# Design review: a nanobody against a DUF2187 protein from Pediococcus stilesii

The site on this DUF2187 domain-containing protein from Pediococcus stilesii posed a problem of mixed chemistry. Its strands, loops and short stretch of helix placed hydrophobic side chains among polar and charged ones. Covering such a surface displaces water from both kinds, and a polar group buried without a new partner carries an energetic cost.

Target sequence, possibly one domain of the protein: MMATLNINCIVKCKKSKDLKKPFVGKVIEVTDEYVVVNILNNDPSERYIAYGIDYTTQVDNCDVNQVNIRHIGKR

Starting nanobody: QVQLQESGGGLVQPGGSLRLSCAASGSVSSIFTMGWYRQPPGKQREWVATITRRGRAFYADSVKGRFAISRDNAKNTVYLQMNDLKPEDTAVYYCNAWTFDDQSWGQGTQVTVSS

In silico complex, binder last:
Amino acid sequence: MMATLNINCIVKCKKSKDLKKPFVGKVIEVTDEYVVVNILNNDPSERYIAYGIDYTTQVDNCDVNQVNIRHIGKR
Amino acid sequence: QVQLQESGGGLVQPGGSLRLSCAASGSVSSIFTMGWYRQPPGKQREWVATITRRGRAFYADSVKGRFAISRDNAKNTVYLQMNDLKPEDTAVYYCNAWTFDDQSWGQGTQVTVSS
Repeated sequence: MMATLNINCIVKCKKSKDLKKPFVGKVIEVTDEYVVVNILNNDPSERYIAYGIDYTTQVDNCDVNQVNIRHIGKR
Repeated sequence: QVQLQESGGGLVQPGGSLRLSCAASGSVSSIFTMGWYRQPPGKQREWVATITRRGRAFYADSVKGRFAISRDNAKNTVYLQMNDLKPEDTAVYYCNAWTFDDQSWGQGTQVTVSS
């Protein structure tokens, strides 16, 4: 159970409503049960799916792990 | 900068309908999603709906099947069609827009559902 998911967090997702393989996303909306994420990096086999959904998908909170932000750095 | 202007709020009876509009101006090419939040009296602001550039929509569970978000790309405007309104839908509704790094917010429009 994820106790704290915040907007702008970078997260590793096991799957989503649209993608069945793991991916990395940025949280853009948060609810008690799921988040909406902007997909940043996804399995190459699902690249056409990701493009077709505007790189935006819903992920249940149980499928989300927050990643170490050290690797994100400043843009 | 992105500026957002909401309209369409008002007083409506339970079971009624309203359509909210939000027009975006300024740096609109930087927007990748637009959406709606609401703040009920005495409560924290909560997410309602989001729509992507190509029209893919996401909804909070409490409004699914009753609310529909849509967009007019030519006018950079999003709409929230609210049907079957209930007293718990009473809130100030805020439009928002996501750019890559940040959010922009409108000033809000009051929706009151009185029974």

All structures and binding outcomes here were predictions, with no affinity measurements behind them. In each round, a script made one replacement in the parent sequence, meaning the best design up to that point. Residues were numbered sequentially along each chain, without an antibody numbering scheme.

## The aromatic residues of CDR3 and CDR1

Round 1 made the replacement F100W in the binder's CDR3, and the modelled interface deteriorated. Neither the starting nanobody nor this variant with a larger ring could be placed reliably on the target, so no contacts explained the result.

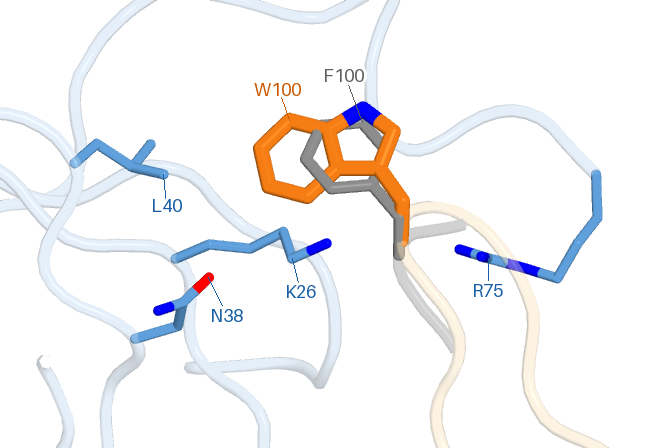
F100W with target K26, N38, L40 and R75, showing the old side chain in gray, the new one in orange and the target's residues in blue. Each close-up shows one of several predicted models, with close polar atoms joined by dashes; the description keeps to bonds found in a majority of the models.

With W98D in round 2, also in CDR3, the modelled interface deteriorated again. A large aromatic side chain gave way to a small acid, but the binder's position remained uncertain and the cause unclear.

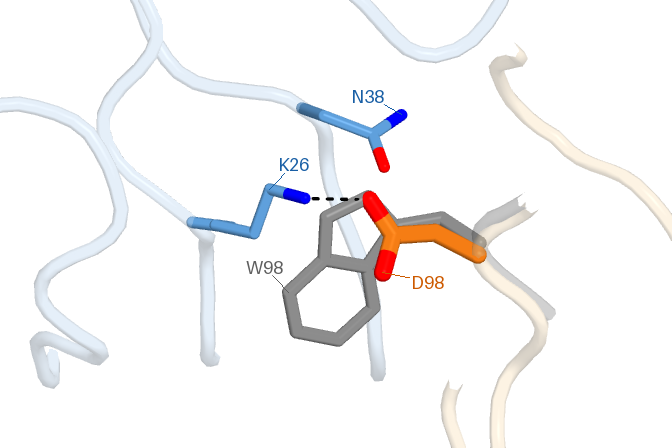
W98D with target K26 and N38, the old binder laid onto the new pose.

Round 3 tried W98V, which likewise made the modelled interface worse. Valine kept the position hydrophobic while removing the ring. There was still no dependable binding arrangement to interpret, and the starting nanobody remained the parent sequence.

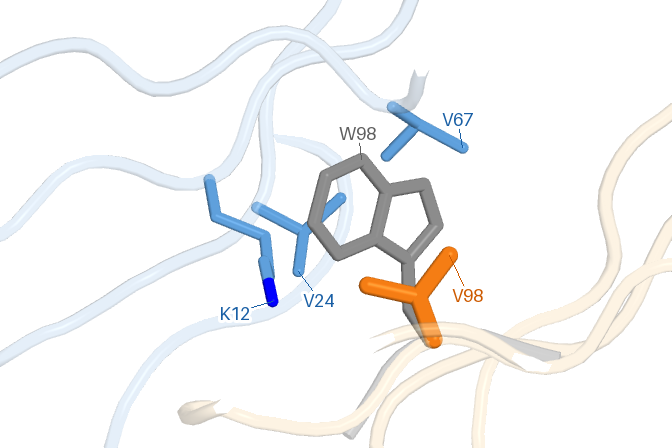
W98V with target K12, V24 and V67, the old binder laid onto the new pose.

Round 4 introduced F32I in CDR1, and the modelled interface improved. The binder now took a defined position, although its I32 only grazed target N38. So slight a contact hardly explained the gain; possibly the bulkier phenylalanine had hindered docking or shaped the loop differently. F32I was carried forward.

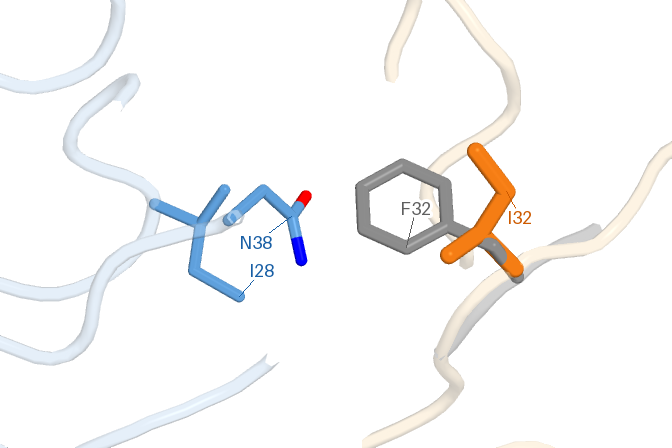
F32I with target I28 and N38.

In round 5, W98I caused the modelled interface to deteriorate. In the new parent sequence, binder W98 lay against target I7, N8, K26 and I28, whereas the isoleucine variant had no reliable placement. A compact branched side chain may have been unable to cover what the broad ring did.

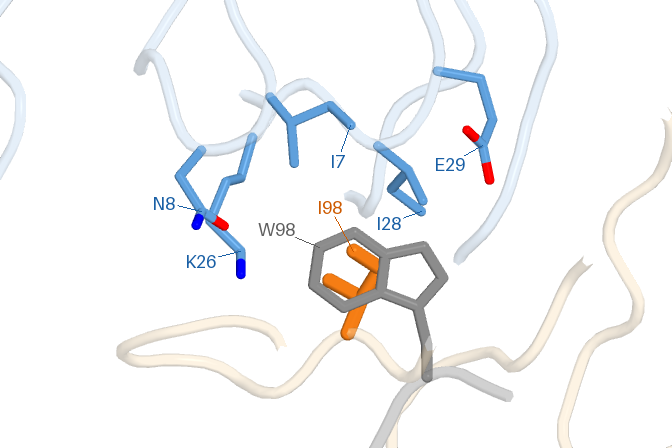
W98I with target I7, N8, K26, I28 and E29.

W98Y followed in round 6 and improved the modelled interface. Tyrosine gave up the contacts with target N8 and K26, but kept the packing against I7 and I28 and added a hydrogen bond to the I28 backbone. Elsewhere, binder W47 gained a hydrogen bond to target E29, and the backbone of binder T99 gained one to target K26. A ring bearing a hydroxyl plausibly suited this mix of hydrophobic side chains and accessible backbone. W98Y joined the parent sequence.

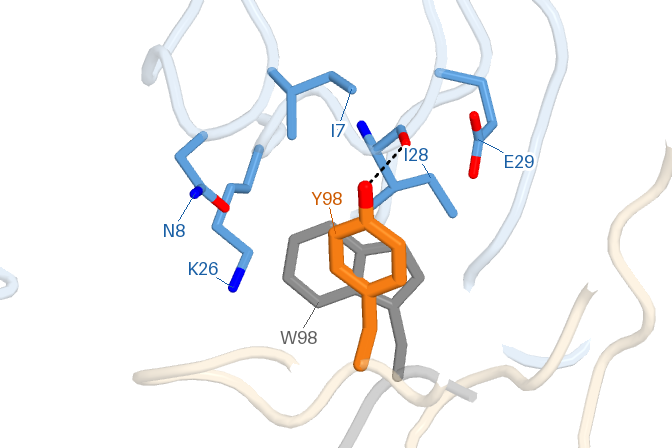
W98Y with target I7, N8, K26, I28 and E29.

## CDR2 and CDR3 along the target's strands

Round 7 placed F58K in CDR2, and the modelled interface deteriorated sharply. Binder F58 had rested on target V36, T56 and T57; with lysine, the binder's position became uncertain. A flexible, charged side chain was probably a poor substitute for a flat ring on this uncharged patch.

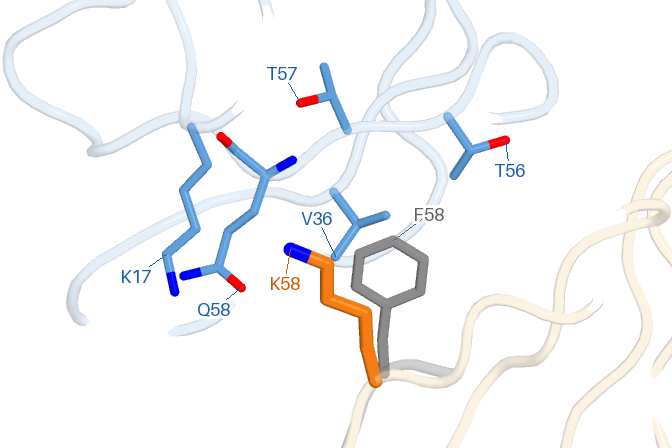
F58K with target K17, V36, T56, T57 and Q58, the variant laid onto the earlier design's pose.

F58Y, in round 8, also brought a large deterioration in the modelled interface. Although it added only a hydroxyl to the ring covering target V36, T56 and T57, no trustworthy arrangement emerged. The hydroxyl may have lacked room or a partner, and both replacements suggested a preference for a nonpolar side chain here.

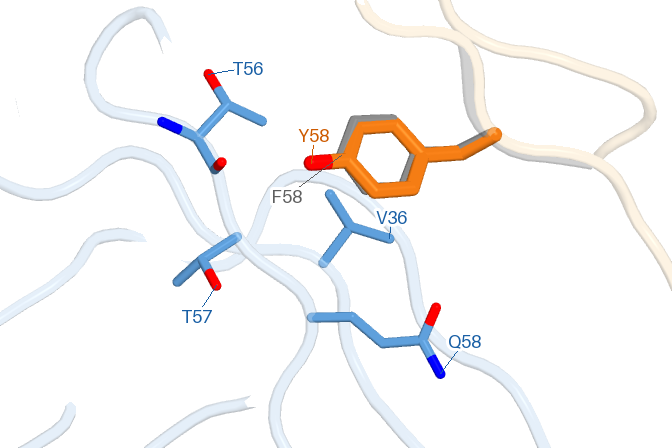
F58Y with target V36, T56, T57 and Q58, the variant laid onto the earlier design's pose.

Round 9 tested Y98L in CDR3, and the modelled interface deteriorated. Binder Y98 had packed against target I7 and I28 and bonded to the I28 backbone, while the leucine variant could not be positioned with confidence. Losing the ring, the hydroxyl or both could have been responsible.

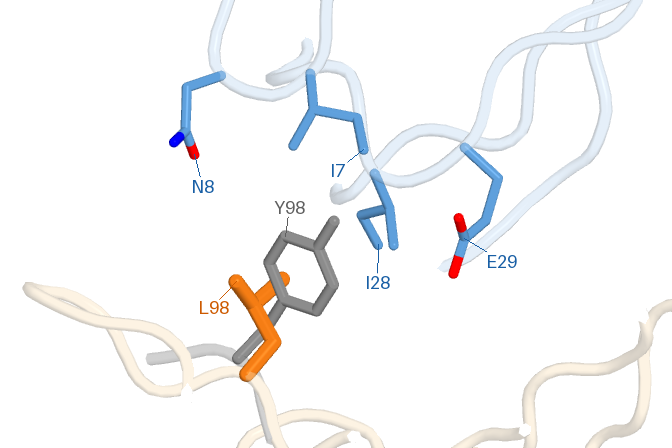
Y98L with target I7, N8, I28 and E29.

After T52N in round 10, the modelled interface became much worse. This CDR2 threonine had hydrogen-bonded to target D54 and fitted against D54 and T56, but the variant's docking was unresolved. Asparagine can also form hydrogen bonds, so threonine's short, branched shape probably mattered along with its polarity.

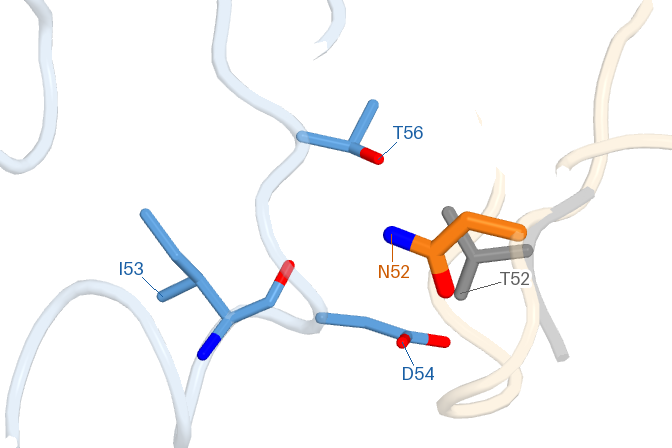
T52N with target I53, D54 and T56, the variant laid onto the earlier design's pose.

## Around target E29

Round 11 made Q103R in CDR3, and the modelled interface improved greatly. Glutamine had merely brushed target I7, whereas arginine formed a salt bridge with target E29 and a hydrogen bond to the I28 backbone. Its long, positively charged side chain appeared well suited to reaching both.

Other contacts shifted too. Binder W47 gained packing against target V36, binder R56 a hydrogen bond to the target I53 backbone, and binder D61 a hydrogen bond to target Y34. Meanwhile, W47 lost its bond to E29, and binder I32 and Y98 lost their packing against target N38 and I7, respectively. The benefit may therefore have included a wider resettling of the binder. Q103R was kept.

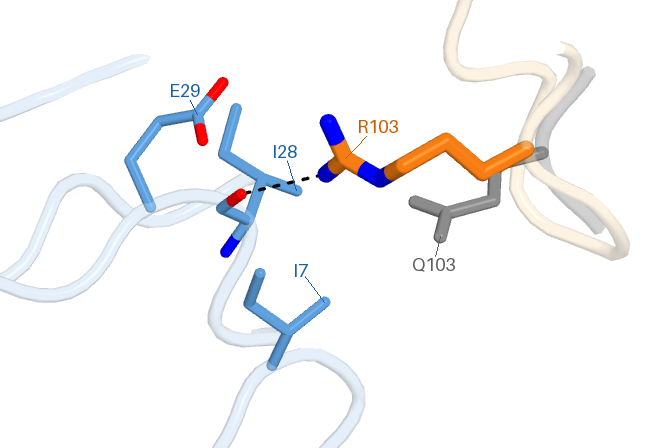
Q103R with target I7, I28 and E29.

With T50H in CDR2, round 12 saw the modelled interface deteriorate severely. Histidine still touched target E29 but lacked threonine's hydrogen bond to it. Hydrogen bonds also disappeared between the binder R53 backbone and target D54, binder R56 and the target I53 backbone, and binder D61 and target Y34. These scattered losses suggested that the larger ring pushed the surrounding binder surface out of register.

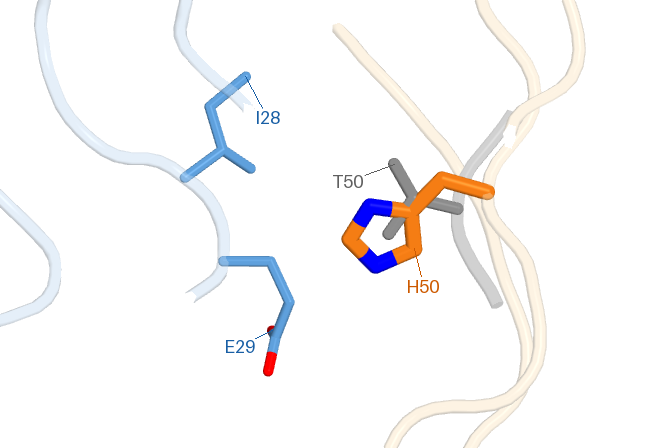
T50H with target I28 and E29.

## The flanks of the interface

Round 13 tried D101S in CDR3, and the modelled interface deteriorated. Neither aspartate nor serine made lasting contact with the target, although binder R56 lost its bond to the target I53 backbone. Any effect was presumably indirect, since local contacts offered no explanation.

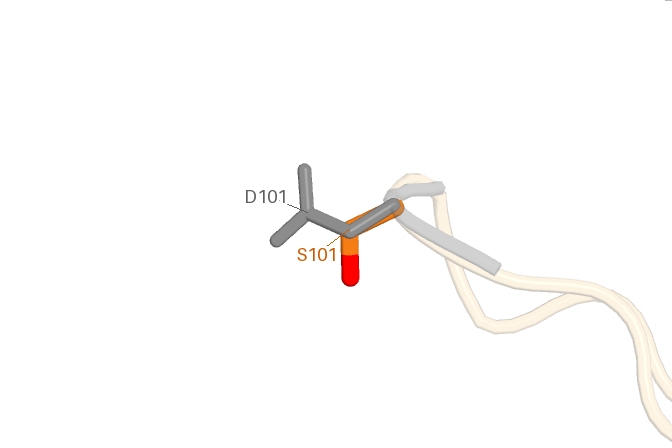
D101S, with no target residue close enough to be drawn.

R54S in CDR2 came in round 14 and worsened the modelled interface. Arginine had packed against target Y51 and D54, hydrogen-bonded to the side chain and backbone of Y51, and formed a salt bridge with D54. Serine kept a backbone hydrogen bond to D54 and bonded to it through its hydroxyl, but the other contacts vanished, as did the bond from the binder R53 backbone to D54. Spanning Y51 and D54 seemed to require arginine's reach and charge.

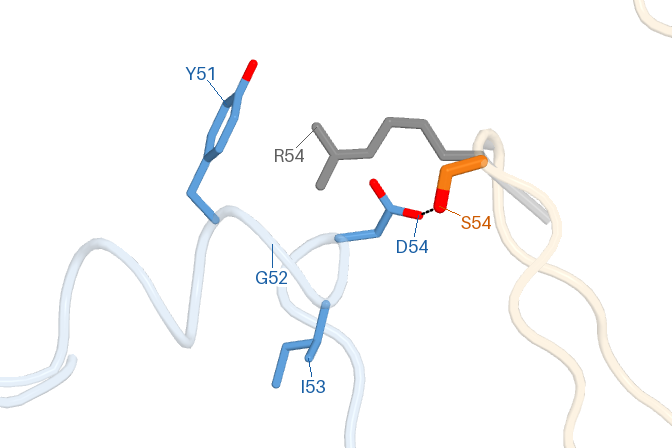
R54S with target Y51, G52, I53 and D54.

Round 15 repeated Y98L, now in a parent sequence carrying R103, and the modelled interface deteriorated once more. Here binder Y98 packed against target I28 and N38 and hydrogen-bonded to N38. Leucine retained only the I28 contact, and binder F100 came away from target K26 and L40. Tyrosine thus appeared to support the neighbouring loop as well as making contacts of its own.

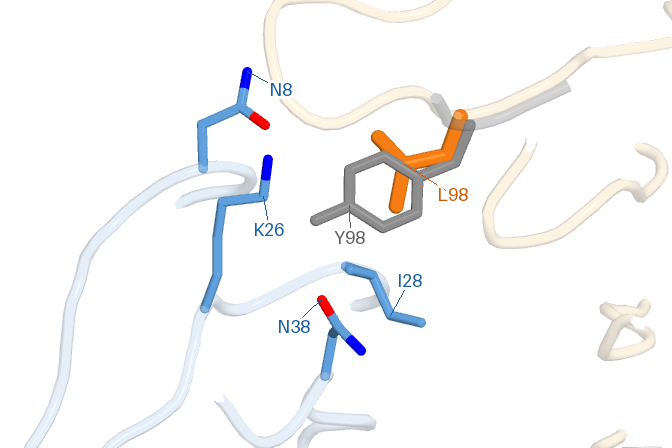
Y98L with target N8, K26, I28 and N38.

In round 16, Y59L in CDR2 left the modelled interface essentially unchanged. Binder Y59 had hydrogen-bonded to target Y34 through its backbone, while leucine made only glancing contact with Y34. Neither that bond nor the binder's ring seemed decisive, and the parent sequence retained tyrosine.

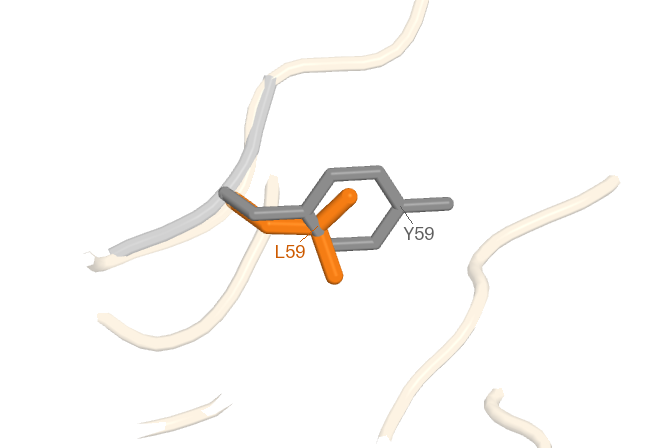
Y59L, with no target residue close enough to be drawn.

## The interface as a whole

The best design combined F32I, W98Y and Q103R. Its modelled interface was greatly improved over the start and was predicted with confidence.

Best design: QVQLQESGGGLVQPGGSLRLSCAASGSVSSIITMGWYRQPPGKQREWVATITRRGRAFYADSVKGRFAISRDNAKNTVYLQMNDLKPEDTAVYYCNAYTFDDRSWGQGTQVTVSS

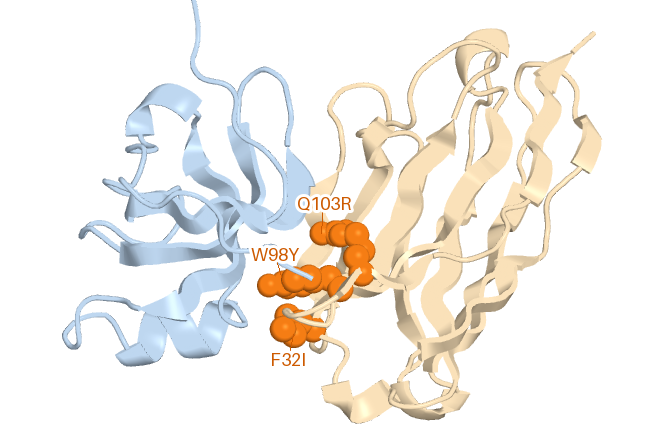
The whole final complex, with the target pale blue, the binder pale orange and the side chains that differ from the start as orange spheres.

The predictions favored a binder that surrounded target E29 with partners: arginine at 103 for a salt bridge, and the small T50 and framework Y37 for hydrogen bonds. Near target D54, they favored a compact threonine at binder position 52 and a long, positive arginine at 54 that also reached target Y51. For packing, they preferred phenylalanine at 58 over target V36, T56 and T57, and tyrosine at 98 against target I28 and N38. Isoleucine outperformed phenylalanine at binder position 32 despite making little contact.

Binder W47 added packing around target Y34 and V36, and binder R56 formed a salt bridge with target D18, although these two, like Y37, were never varied. Binder F100 covered target K26 and L40, and its replacement by tryptophan fared worse in the starting sequence.

The predictions weighed most heavily against lysine or tyrosine at binder position 58 and against the larger side chains tried at 50 and 52. They also disfavored every nonaromatic residue tried at 98, and serine at 54 or 101. Overall, they favored rings over the target's hydrophobic strand residues, with short hydroxyl side chains and long arginines meeting its acids.